The target, UPF0735 ACT domain-containing protein SAMN02744037_01805 from Tepidibacter, or possibly one domain of it: MTKKVFYLIDEEVVPEIYKKVVEVKKILSSGKVSQVTEAVKVIGISRGAFYKYKDYVFLSTNDQLGHIVTLSFFLDHTKGVLSGVLNKVADLGGNIITINQNIPIDEVASLTLTIDTKDMKVSIDELIQEVKKLKGVCSLEILSRK

The starting antibody Fv: VH: EVQLQESGAELMKPGASVKISCKATGYNFTDSIMEWIKQRPGHSLEWIGEIDPEDGETYYNEKVKGKVTFTADASSNTAYMQLSSLTSEDSAVYYCARTDNGEYYWGQGTTLTVSS VL: DIELTQSPATLSVTPGDSVSLSCRASQSANSYIHWYQQKSHESPRLLIKYADTLGSGIPSRFSGSGSGTDFTLSINSVETEDFGVYFCQQYGSRYTTFGGGTKLDIK

The site is largely helical and rich in positive charge. Lys20, Lys41 and Arg47 pair with heavy-chain carboxylates, Val33 and Val42 meet light-chain aromatic rings, and the stretch from Val42 to Gly48 offers backbone hydrogen bonds. Antibody residues are marked heavy or light and numbered sequentially along each chain; unmarked residues are the target's. Every structure and outcome here comes from computation, not from experiment.

The first mutant has alanine in place of light Gly92 and tryptophan in place of light Tyr95. The predicted effect is weaker binding. Both original residues only graze the target, around Val42 and Lys41 respectively. There may be little room for larger groups, but the mutant has no reliable pose in which to check. The starting sequence remains the working design.

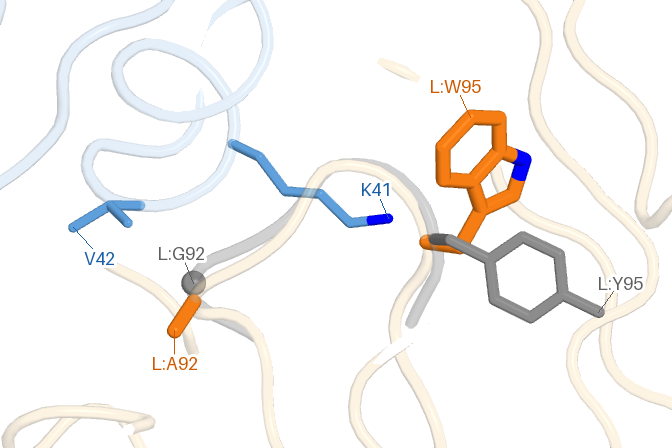
Light Gly92 to alanine and Tyr95 to tryptophan near Lys41 and Val42, laid onto the earlier pose, with old side chains gray, new ones orange and target residues blue. These views use one predicted model apiece and draw its polar contacts as dashes; a bond that most other predictions lack is treated as absent in the text.

With arginine in place of heavy Glu35, tyrosine in place of heavy Asp52 and serine in place of heavy Asn101, predicted binding is reduced. No dependable pose emerges. Heavy Glu35 ordinarily pairs with Lys41, and heavy Asp52 with Arg47 while hydrogen-bonding to Ser46. Removing both acids and bringing a positive charge toward Lys41 is a plausible cause.

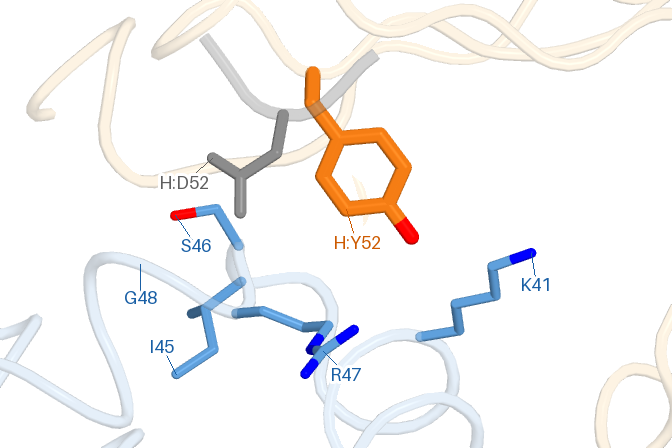
Heavy Asp52 to tyrosine, with Ser46, Arg47 and Gly48.

Carrying histidine in place of heavy Ser32 and methionine in place of heavy Ile33, the antibody is about unchanged in predicted binding. The histidine adds a hydrogen bond to the Gly44 backbone, and methionine rests on Ser46 as isoleucine does. Light Arg94, however, loses its backbone hydrogen bond to Lys41, perhaps offsetting the gain. Neither edit is kept.

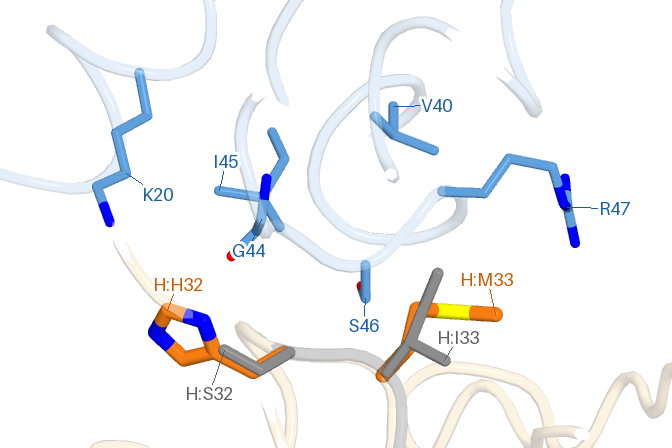
Heavy Ser32 to histidine and Ile33 to methionine, with Gly44, Ile45 and Ser46.

The next mutant puts phenylalanine in place of both light Tyr32 and light Tyr91, and serine in place of light Arg94. Binding is expected to be neither stronger nor weaker. The rings still cover Val33 and Val42, and light Phe32 also reaches Ile27, so the hydroxyls seem dispensable. Serine escapes the arginine's repulsion from Arg47 but gives up its hold on Thr37 and Lys41. The working design stays as it is.

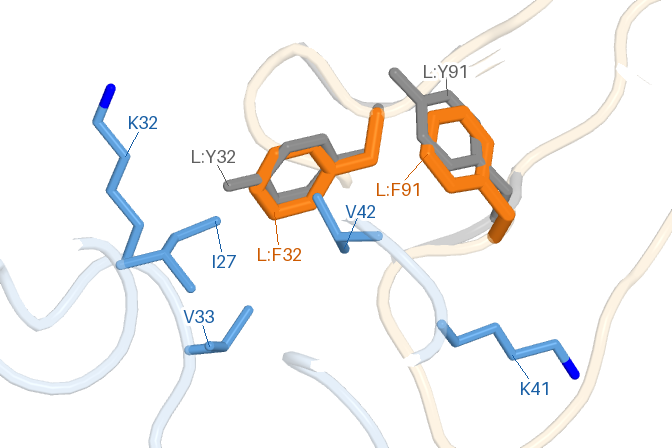
Light Tyr32 and Tyr91 to phenylalanine, with Ile27, Val33 and Val42.

Arginine in place of heavy Thr99, threonine in place of heavy Asn101 and asparagine in place of light Tyr32 together lower predicted binding. The mutant cannot be placed with confidence. It puts a long cation where threonine lies against Gly44, near target lysines, and removes the ring covering Val33 and Val42. Either could be costly.

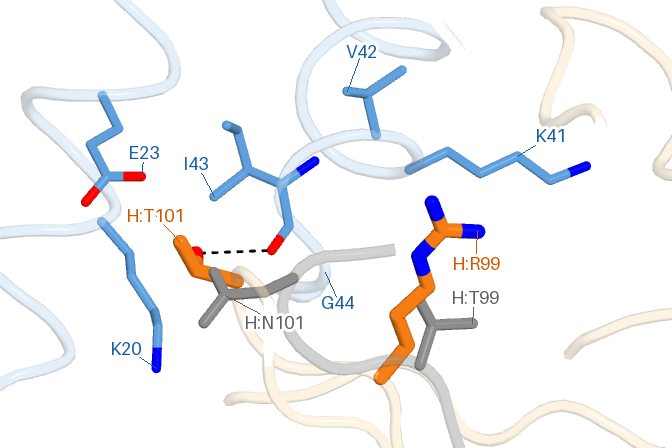
Heavy Thr99 to arginine and Asn101 to threonine, with Lys20, Lys41, Ile43 and Gly44.

With isoleucine in place of heavy Asp52 and valine in place of heavy Thr99, the antibody is impaired in modelled binding. Again the pose is uncertain. Valine is close to threonine in shape, so suspicion falls on the isoleucine, which cannot reproduce the aspartate's hydrogen bonds to Ser46 and the backbone of Arg47 and Gly48.

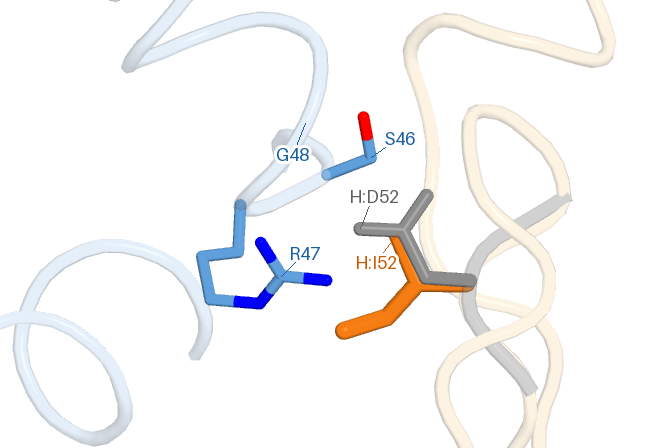
Heavy Asp52 to isoleucine, laid onto the earlier pose beside Ser46, Arg47 and Gly48.

With glycine in place of heavy Asn101, the predicted effect is stronger binding. The backbone hydrogen bond to Ile43 persists, while heavy Thr99 eases away from Gly44. No new contact explains the gain; the asparagine side chain may simply suit this spot poorly. This mutant becomes the working design.

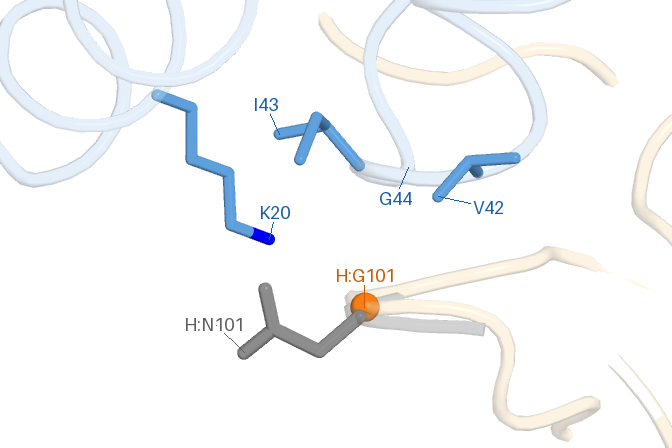
Heavy Asn101 to glycine, with Lys20, Val42, Ile43 and Gly44.

Asparagine back in place of heavy Gly101, together with serine in place of light Arg94, reduces predicted binding sharply. No trustworthy pose is found. The mutant undoes the preceding gain and removes the arginine that lies on Thr37. The same serine was tolerated alongside two phenylalanines, so its cost may depend on its neighbours.

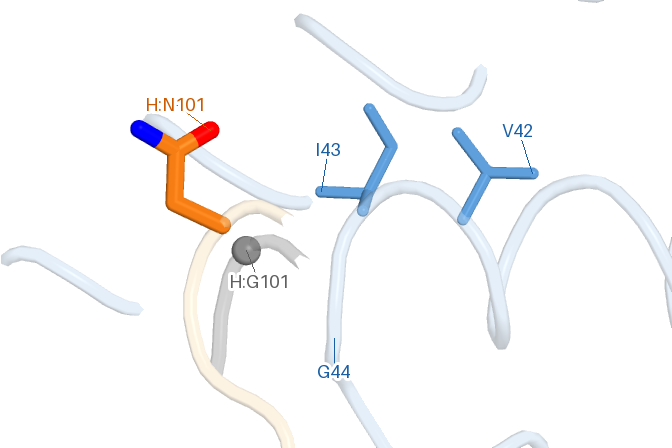
Heavy Gly101 to asparagine, with Val42, Ile43 and Gly44.

Carrying glutamate in place of heavy Asp31 and serine in place of heavy Asp52, the antibody is predicted to bind less well. Its pose is unresolved. The first edit preserves the charge beside Ile17, whereas the second removes the acid facing Arg47. All the mutants that replace heavy Asp52 have fared worse, though none changes it alone.

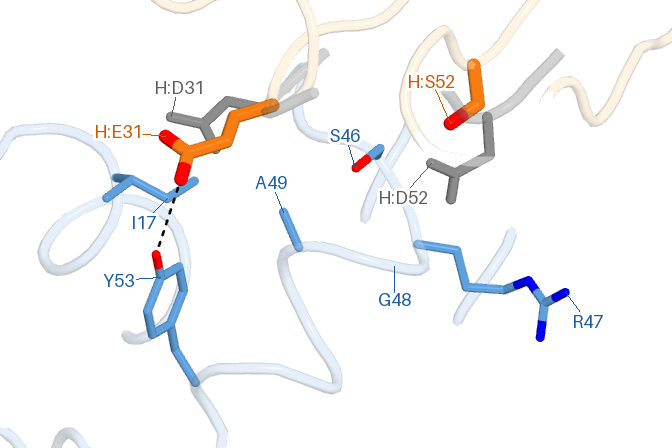
Heavy Asp31 to glutamate and Asp52 to serine, with Ile17, Ser46, Arg47 and Gly48.

Glutamate in place of heavy Asp31 appears again, now with isoleucine in place of heavy Thr99 and phenylalanine in place of heavy Gly101. The predicted result is stronger binding. The longer acid keeps the contact with Ile17 and the backbone bond to Ser46, and also reaches Ala49. Isoleucine settles against Gly44. Phenylalanine retains the backbone bond to Ile43 and lays its ring on Lys19, Lys20 and Glu23, whose methylene groups offer nonpolar surface.

Heavy position 101 therefore has room for a large residue, and the earlier gain with glycine is unlikely to reflect size alone. Added packing plausibly outweighs the loss of heavy Asp52's hydrogen bond to Ser46 and salt bridge to Arg47. No single edit can be credited, and all three enter the working design.

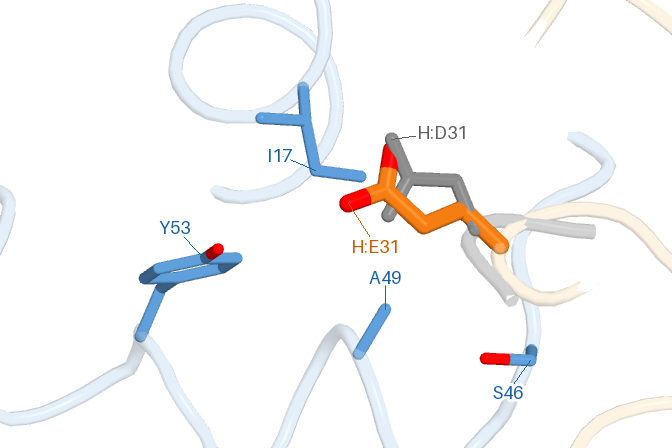
Heavy Asp31 to glutamate, with Ile17, Ser46, Ala49 and Tyr53.

Aspartate in place of both heavy Glu50 and light Ser31 improves predicted binding. The shorter heavy-chain acid keeps its salt bridge to Lys41, although it no longer packs against that side chain. Light position 31, previously without a stable contact, now pairs with Lys32. That new ion pair is the more evident explanation, but the edits are not separated. Both are carried forward.

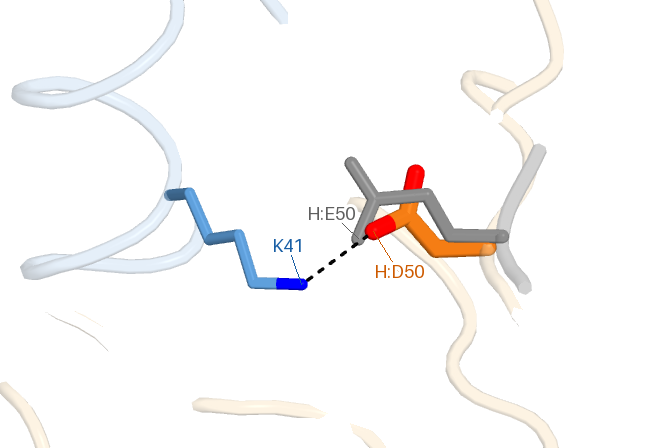
Heavy Glu50 to aspartate, with Lys41.

With leucine in place of heavy Glu35 and phenylalanine in place of light Tyr32, the antibody is improved in computed binding. The contacts do not readily say why. Leucine forfeits a salt bridge and only brushes Lys41, while phenylalanine stays on Lys32 and Val33 but loosens from Val42. Light Arg94 gains a hydrogen bond to the Thr37 backbone, and heavy Asp55 loses its pairing with Arg47. Perhaps heavy Asp50 is partner enough for Lys41, and burying a second carboxylate costs more than it returns. Both edits join the working design.

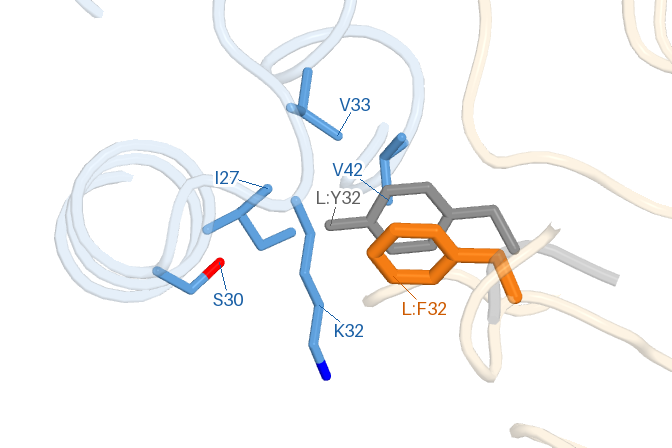
Light Tyr32 to phenylalanine, with Ile27, Lys32, Val33 and Val42.

With phenylalanine in place of heavy Asp50, the predicted effect is much weaker binding. The ring packs against Lys41 but cannot neutralize it, and light Arg94 loses its hydrogen bonds to Thr37 and Lys41. With heavy Glu35 already gone, this edit removes the lysine's remaining salt bridge, probably leaving its charge uncompensated in the interface. The aspartate stays.

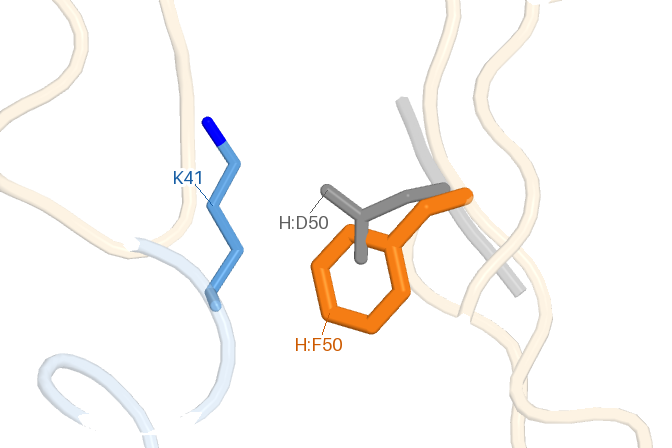
Heavy Asp50 to phenylalanine, with Lys41.

Phenylalanine in place of light Tyr91 and valine in place of light Tyr95 raise predicted binding. The contacts scarcely change and leave the gain unexplained: light position 91 still lies on Val42, and light position 95 remains at the fringe of Lys41. Both edits are kept.

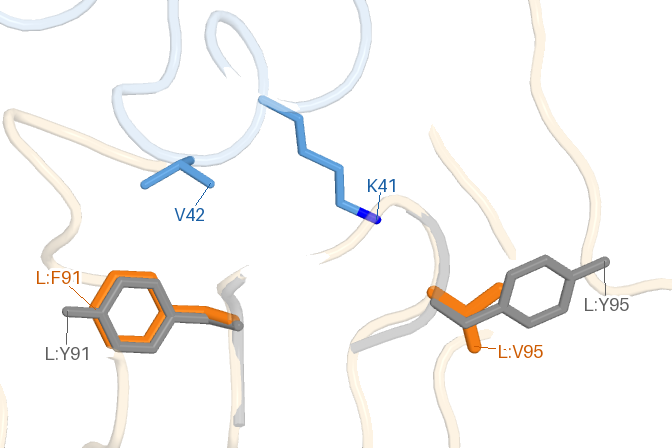
Light Tyr91 to phenylalanine and Tyr95 to valine, with Lys41 and Val42.

This mutant is the best design overall, with a confidently modelled interface and far stronger predicted binding than the start. It carries heavy Glu31, Leu35, Asp50, Ile99 and Phe101, and light Asp31, Phe32, Phe91 and Val95.

Its sequence: VH: EVQLQESGAELMKPGASVKISCKATGYNFTESIMLWIKQRPGHSLEWIGDIDPEDGETYYNEKVKGKVTFTADASSNTAYMQLSSLTSEDSAVYYCARIDFGEYYWGQGTTLTVSS VL: DIELTQSPATLSVTPGDSVSLSCRASQSANDFIHWYQQKSHESPRLLIKYADTLGSGIPSRFSGSGSGTDFTLSINSVETEDFGVYFCQQFGSRVTTFGGGTKLDIK

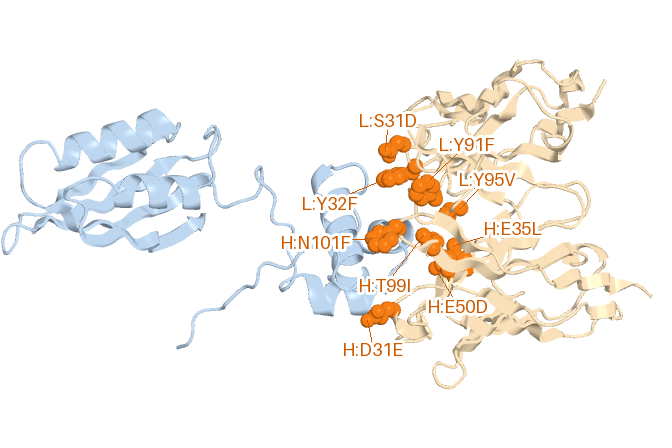
The whole final complex, target pale blue and antibody pale orange, with side chains that differ from the start as orange spheres.

The predictions favor a binder that answers this target's positive charges with well-placed acids. The clearest case is heavy Asp50 against Lys41, where a second acid at heavy position 35 appears unnecessary. Light Asp31 meets Lys32, heavy Asp100 meets Lys20 and heavy Glu57 meets Arg47, while heavy Asp52 hydrogen-bonds to the Arg47 backbone.

Between the charges, the favored side chains are nonpolar: aromatic rings at light positions 32 and 91 over Val33 and Val42, isoleucine at heavy position 99 against Gly44, and phenylalanine at heavy position 101 across Lys19, Lys20 and Glu23. Backbone hydrogen bonds from heavy positions 101 and 102 to Ile43, and from heavy position 31 to Ser46, complete the fit.

Above all, the predictions argue against leaving Lys41 without an acid. On the weaker evidence of combined edits, they also discourage replacing heavy Asp52, adding arginine at heavy positions 35 or 99, removing the ring at light position 32, and enlarging light positions 92 and 95 together.